Designing an antibody against a glutaredoxin-like protein

How can a binder grip a surface that mixes charge with hydrophobic carbon? This site, on a glutaredoxin-like protein from Auchenorrhyncha, sets lysines and arginines among aromatic and aliphatic side chains. Covering nonpolar groups releases ordered water, but burying a polar group is costly unless it finds a new partner.

Target sequence: MEEKPKGLPRLKLYTKDPCPLCDELKEQLAPYQDRLQIVPVDITAPENSQYRKLYRYEIPVVFLEDRFVCKHRLDVSALERRLSQLEALQ

Starting antibody Fv: VH: QVQLVQSGAEVKKPGASVKVSCKASGYTSARSYDHWVRQAPGQRLEWMGDIEPYDGWVGYNQKFKGRVTITRDTSASTAYMELSSLRSEDTAVYYCARAHGSIILSWGQGTLVTVSS VL: DIVMTQSPLSLPVTPGEPASISCRSRQSLYNEVNEDSLAWYLQKPGQSPQLLIYKASNRFSGVPDRFSGSGSGTDFTLKISRVEAEDVGVYYCFQAVQPPLTFGGGTKLEIK

Predicted complex (target, then binder):
Amino acid sequence: MEEKPKGLPRLKLYTKDPCPLCDELKEQLAPYQDRLQIVPVDITAPENSQYRKLYRYEIPVVFLEDRFVCKHRLDVSALERRLSQLEALQ
Amino acid sequence: QVQLVQSGAEVKKPGASVKVSCKASGYTSARSYDHWVRQAPGQRLEWMGDIEPYDGWVGYNQKFKGRVTITRDTSASTAYMELSSLRSEDTAVYYCARAHGSIILSWGQGTLVTVSS
Amino acid sequence: DIVMTQSPLSLPVTPGEPASISCRSRQSLYNEVNEDSLAWYLQKPGQSPQLLIYKASNRFSGVPDRFSGSGSGTDFTLKISRVEAEDVGVYYCFQAVQPPLTFGGGTKLEIK
């Protein structure tokens, strides 16, 4: 186990604009601001071309601490399960 | 159920352009991708590109970059594919197809484009 | 480009017997996000393609249960447990993991 600071778990959200599904998922994540560090990744940015190549049909895509959680729509059960596991380690 | 109806067969000379239309009848989803796929006689299906829902960004197959233009008129429920600088090897049946995410669910009837002198 | 290779190229089958078609990709099609975005299409004579299987093993709505897909990563199989006359046509595998999207070379299923 790491002795790192008690920072919030990092959630990567692969997204773009416009993207209505992405907007909906961002809204669903708003209540998690105190439990997650939400890191949006814009797949249309030039530095993210590898992610556009991989995820353009699948966005929004959610990873928590580099592990896949869900795509298209928020899977609350999967997120809570994974987040509770991480929180118990702290 | 959505049905995709394409414009009719075309005969073109080398160097010309062709624009194929694909009209969706019935239910239309704003979240659909419109793909274009061609099939030369006796050959495999070949993906040409697709247009994304909402922003209309087009993913082109680099093989056709510079010669193919894919567009959509959402108000008319119609997608278009234009291929320019036609060559004899562009003789093929051109299909439009509609996808939900990465899954192509339905195909148009195909449009034969013949390129000959 | 992800090259997709099918075998056999031609598959003559007696009605009522099983058929098996192989599709191999040069690169793995699996990742956690795309979940083996490998599809199987049937193009009957004179018709446009129609979806049979998506994401390697999921039967599309209305497709008879004699069709099944299996495999992961680089090796995929389409099986027909009992071939019927209406199954004649060319079968294509298709990857939608990354552009350019690519099809296999096709397997022509024929009735002996």

All structures and binding effects here are predictions, and none of these antibodies has been made or assayed. Antibody residues carry HC or LC, for heavy or light chain, and are numbered sequentially along each chain; unprefixed residues belong to the target. Each mutant is built from and compared with the reference, the best design so far.

1. HC S102A, in CDR-H3, leaves predicted affinity essentially unchanged. Alanine rests against Tyr57 as serine does, so the hydroxyl appears to add little, and the loss of contact between HC Arg31 and Leu21 has no evident cost. The starting design remains the reference.

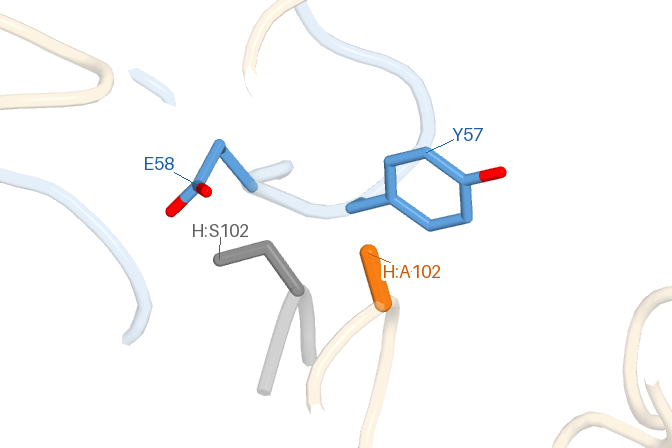
HC S102A near Tyr57 and Glu58, with the old side chain in gray, the new one in orange and target residues in blue. These views use one predicted model apiece and draw its polar contacts as dashes; the text follows the consensus of the predictions, so the two can differ.

2. With HC D50K, in CDR-H2, predicted affinity decreases sharply. HC Asp50 forms a salt bridge with Arg56 and both hydrogen-bonds to and lies against Tyr57. The mutant cannot be placed reliably, so its contacts are unknown, but a positive charge facing Arg56 would plausibly turn attraction into repulsion. Aspartate stays.

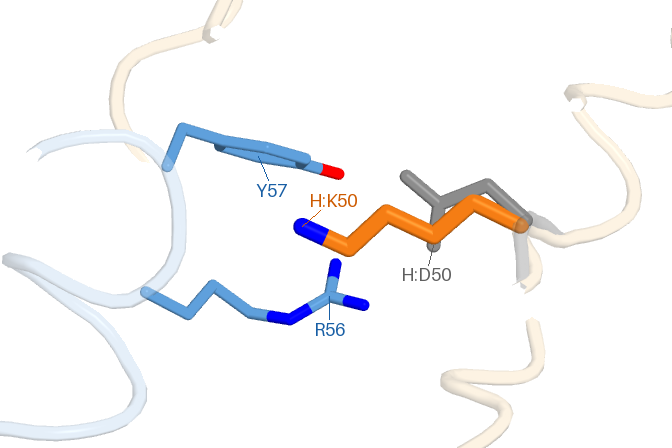
HC D50K laid onto the earlier design's pose, with Arg56 and Tyr57.

3. Predicted affinity decreases for HC Y33T, in CDR-H1. The tyrosine hydrogen-bonds to the Arg56 backbone and leans on Tyr57, whereas threonine, probably too short, makes no stable contact. HC Glu52 also loses its salt bridge to Arg52 and its packing against Arg56. The reference keeps tyrosine.

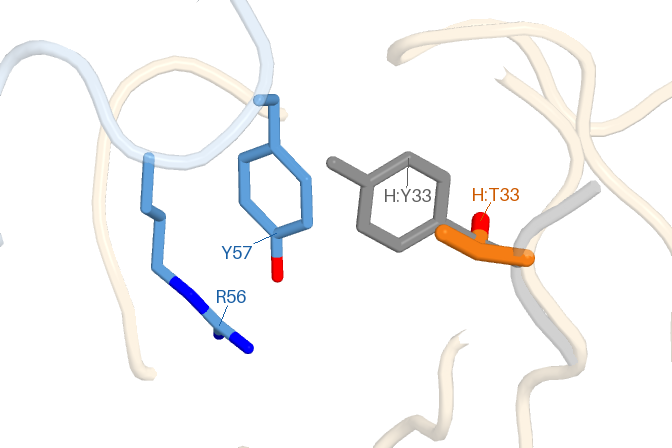
HC Y33T beside Arg56 and Tyr57.

4. HC G101R, in CDR-H3, increases predicted affinity. Glycine only grazes Tyr57. Arginine hydrogen-bonds to the backbones of Tyr57 and Ile59 and to His72, against which it also packs. Its long side chain, tipped with hydrogen-bond donors, seems to reach partners that glycine leaves unused. Although HC Arg31 loses contact with Leu21, this mutant becomes the reference.

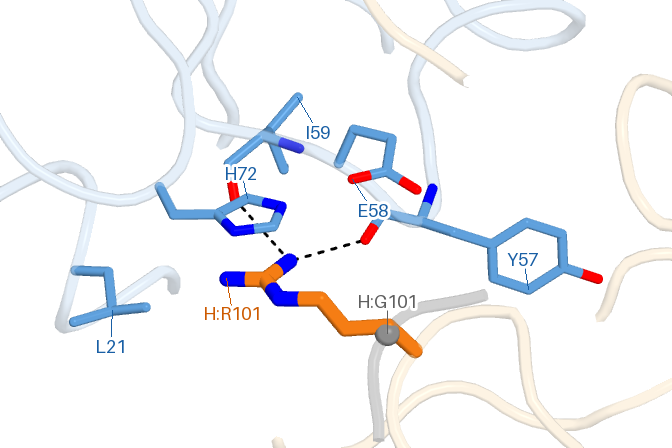
HC G101R among Leu21, Tyr57, Glu58, Ile59 and His72.

5. At the same position, HC R101I causes a large decrease in predicted affinity. No trustworthy binding geometry emerges. Isoleucine cannot supply arginine's side-chain hydrogen bonds, and its short, branched shape may fit poorly, though these explanations remain inferences. Arginine is retained.

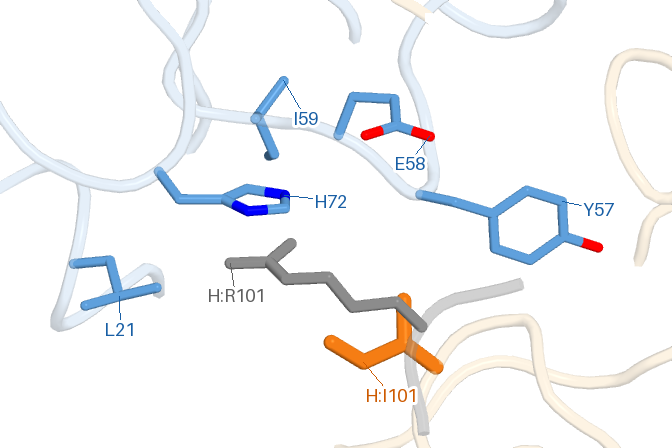
HC R101I with Leu21, Tyr57, Glu58, Ile59 and His72.

6. For LC V33A, in CDR-L1, predicted affinity decreases. Valine nestles among Tyr55, Glu58, Val61, Phe63 and Phe68. Alanine keeps the backbone hydrogen bond to Lys71 and still meets Tyr55 and Phe68, but no longer reaches the others. It probably underfills this largely hydrophobic pocket, and valine stays.

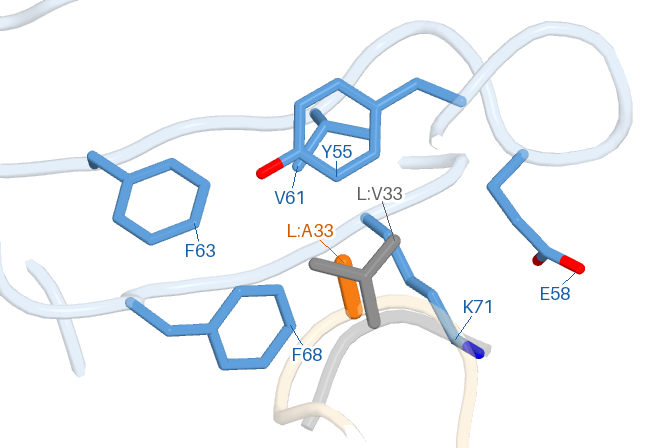
LC V33A amid Tyr55, Glu58, Val61, Phe63, Phe68 and Lys71.

7. Combining HC R101M/LC A96G, in CDR-H3 and CDR-L3, decreases predicted affinity greatly. Methionine lies against Tyr57 and His72 without arginine's hydrogen bonds, while LC position 96 only brushes Tyr57 before and after. Elsewhere, HC Tyr33 loses its bond to the Arg56 backbone and LC Pro99 meets Tyr57. Lost polar contacts may contribute, but so may a loop loosened by glycine, and the mutations cannot be judged separately. Neither is kept.

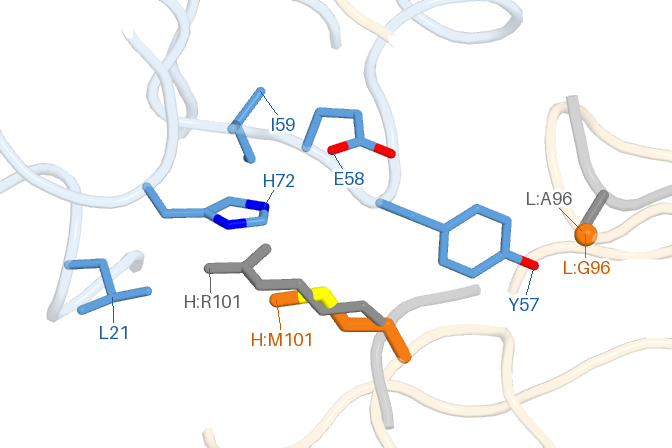
HC R101M/LC A96G, with Leu21, Tyr57, Glu58, Ile59 and His72.

8. Predicted affinity increases with HC E52L, in CDR-H2. Glutamate forms salt bridges with Lys16 and Arg56, whereas leucine scarcely contacts either. New packing appears elsewhere: HC Ala30 on Pro20, HC Arg31 on Leu21 and HC Tyr33 on Arg56. Since HC Asp55 and HC Asp50 already pair with those positive charges, the glutamate may cost more to strip of water than it repays. This mutant is the new reference.

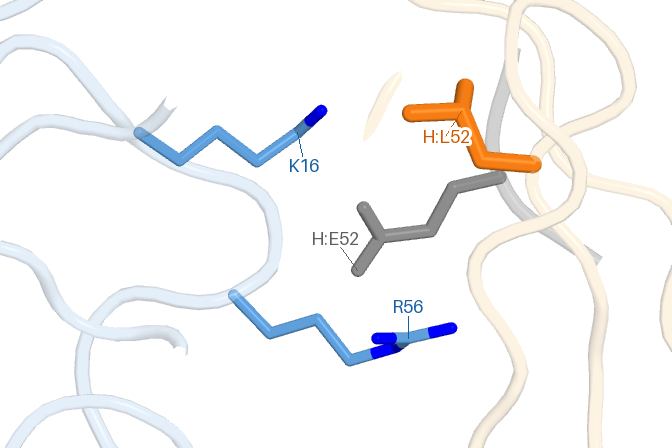
HC E52L next to Lys16 and Arg56.

9. HC Y33F, in CDR-H1, makes little difference to predicted affinity. Phenylalanine gives up the hydrogen bond to the Arg56 backbone but preserves packing against Arg56 and Tyr57. Taken with the threonine mutant, this suggests that the ring matters more than the hydroxyl. The reference is unchanged.

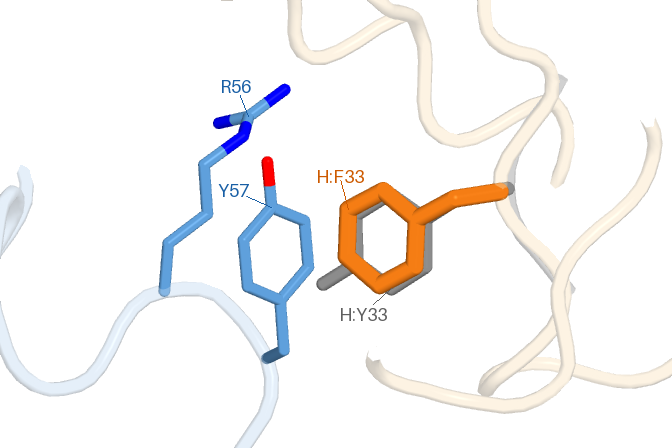
HC Y33F alongside Arg56 and Tyr57.

10. Predicted affinity holds about level with LC E35V, in CDR-L1. The salt bridge to Lys71 disappears and valine finds no lasting contact, while LC Gln98 settles against Lys53. Ion pairs often yield little net energy because water solvates the separated charges well, which may apply here. Glutamate remains.

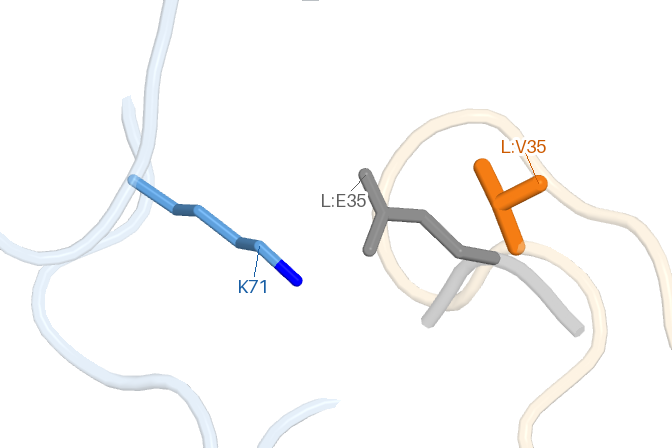
LC E35V near Lys71.

11. A steep decrease in predicted affinity follows HC D55E, in CDR-H2. Glutamate keeps the contact with Pro18 but loses aspartate's salt bridge to Lys16. Despite some new packing elsewhere, HC Tyr33 lets go of Arg56 and HC Ala30 leaves Pro20. The charge is identical, so the extra methylene presumably misplaces the carboxylate and disturbs its surroundings. Aspartate is kept.

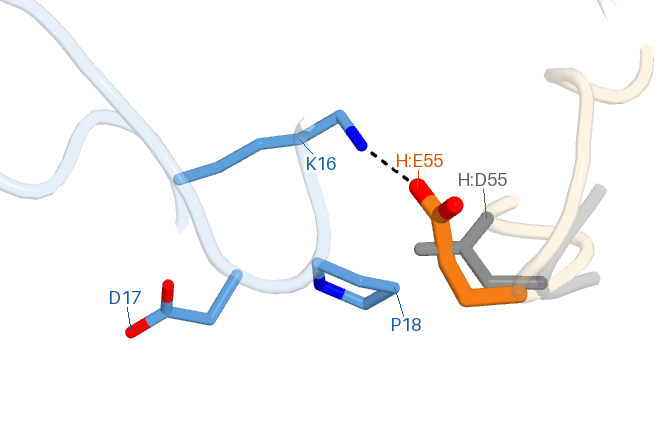
HC D55E with Lys16, Asp17 and Pro18.

12. HC Y33M, in CDR-H1, decreases predicted affinity by a wide margin. Methionine touches Tyr57 but loses both the packing and the hydrogen bond with Arg56. HC Ala30, HC Tyr54 and HC Trp57 also lose contacts, while HC Leu52 and CDR-L3 gain some. A flexible hydrophobic chain appears to be a poor substitute for the flat ring shared by tyrosine and phenylalanine. Tyrosine stays.

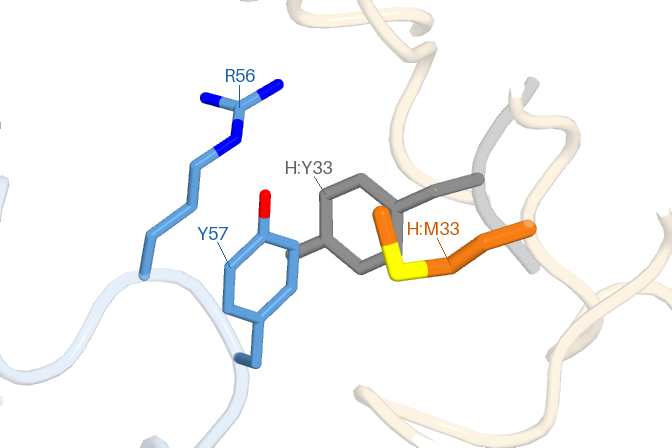
HC Y33M by Arg56 and Tyr57.

13. With LC L101T, in CDR-L3, predicted affinity is about the same. The smaller threonine largely withdraws from Tyr57, which leucine packs against. LC Pro99 now contacts that residue and may compensate. The reference keeps leucine.

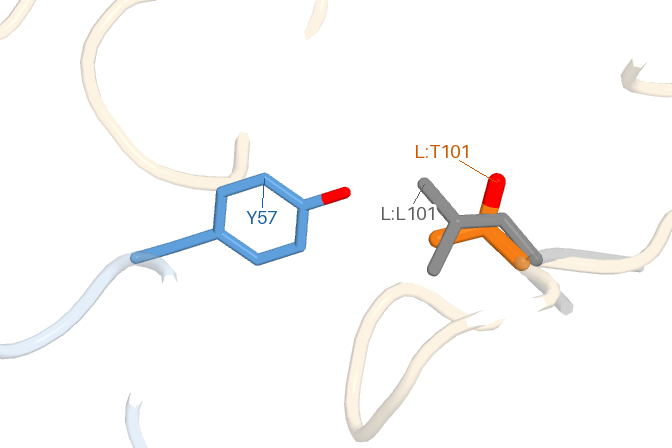
LC L101T near Tyr57.

14. The CDR-L3 pair LC Q98L/P99L increases predicted affinity. LC Leu98 packs against Lys53 and Leu54, which glutamine hardly reaches. Where proline contacts only Lys53, LC Leu99 extends to Arg56 and Tyr57 and adds a backbone-to-backbone hydrogen bond with Lys53. Replacing proline provides an amide NH, and leucine can cover the nonpolar stems of lysine and arginine. Either effect may help, but neither mutation is tried alone. Both enter the reference.

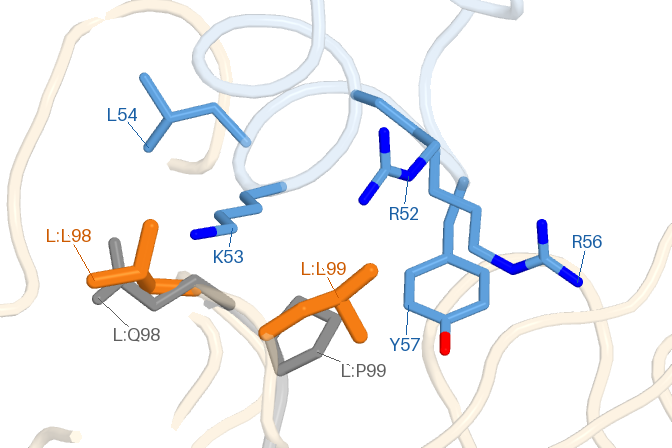
LC Q98L/P99L with Arg52, Lys53, Leu54, Arg56 and Tyr57.

15. HC R101W/LC N34L, in CDR-H3 and CDR-L1, brings no appreciable change in predicted affinity. Tryptophan trades arginine's hydrogen bonds for packing against Leu21, Glu58 and His72. Leucine trades asparagine's bond to the Leu54 backbone for packing against Leu54 and Glu58. LC Val33 loses contact with Glu58, and the LC Glu35 salt bridge breaks. Broader packing may offset the polar losses, although each mutation's share is unknown. Neither is adopted.

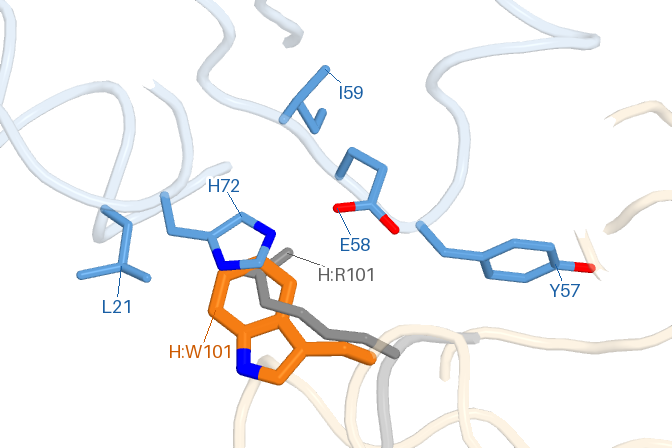
HC R101W among Leu21, Tyr57, Glu58, Ile59 and His72.

The best design is mutant 14, carrying HC E52L/G101R and LC Q98L/P99L. Its predicted affinity is much higher than that of the starting antibody, and its interface is modelled with confidence.

Final sequence: VH: QVQLVQSGAEVKKPGASVKVSCKASGYTSARSYDHWVRQAPGQRLEWMGDILPYDGWVGYNQKFKGRVTITRDTSASTAYMELSSLRSEDTAVYYCARAHRSIILSWGQGTLVTVSS VL: DIVMTQSPLSLPVTPGEPASISCRSRQSLYNEVNEDSLAWYLQKPGQSPQLLIYKASNRFSGVPDRFSGSGSGTDFTLKISRVEAEDVGVYYCFQAVLLPLTFGGGTKLEIK

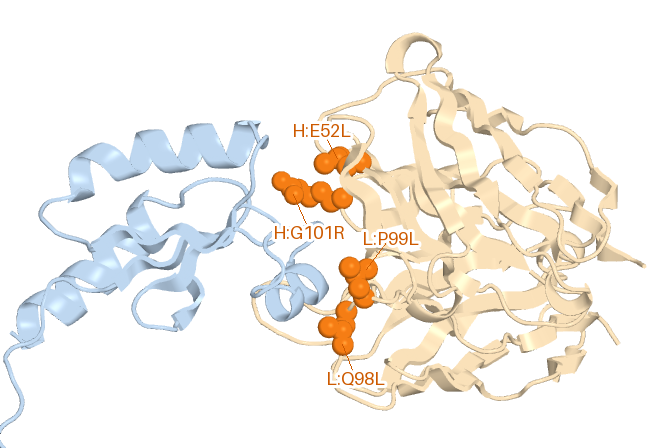
The whole final complex, with the target pale blue, the antibody pale orange and side chains that differ from the start as orange spheres.

The predictions favor a binder that surrounds Arg56 and Tyr57, with aspartate at HC 50 and an aromatic ring at HC 33. They also favor aspartate at HC 55 to meet Lys16, and leucine over glutamate at HC 52. At HC 101, arginine reaches His72 and the nearby target backbone, though tryptophan is tolerated alongside LC N34L. On the light chain, valine at LC 33 fills the pocket by Val61, Phe63 and Phe68, while leucines at LC 98 and 99 together cover Lys53 and its neighbors. HC 102, LC 35 and LC 101 accept the substitutions tried. The changes to avoid are charge reversal at HC 50, a longer acid at HC 55, loss of the ring at HC 33, isoleucine (and possibly methionine) at HC 101, and a smaller side chain at LC 33.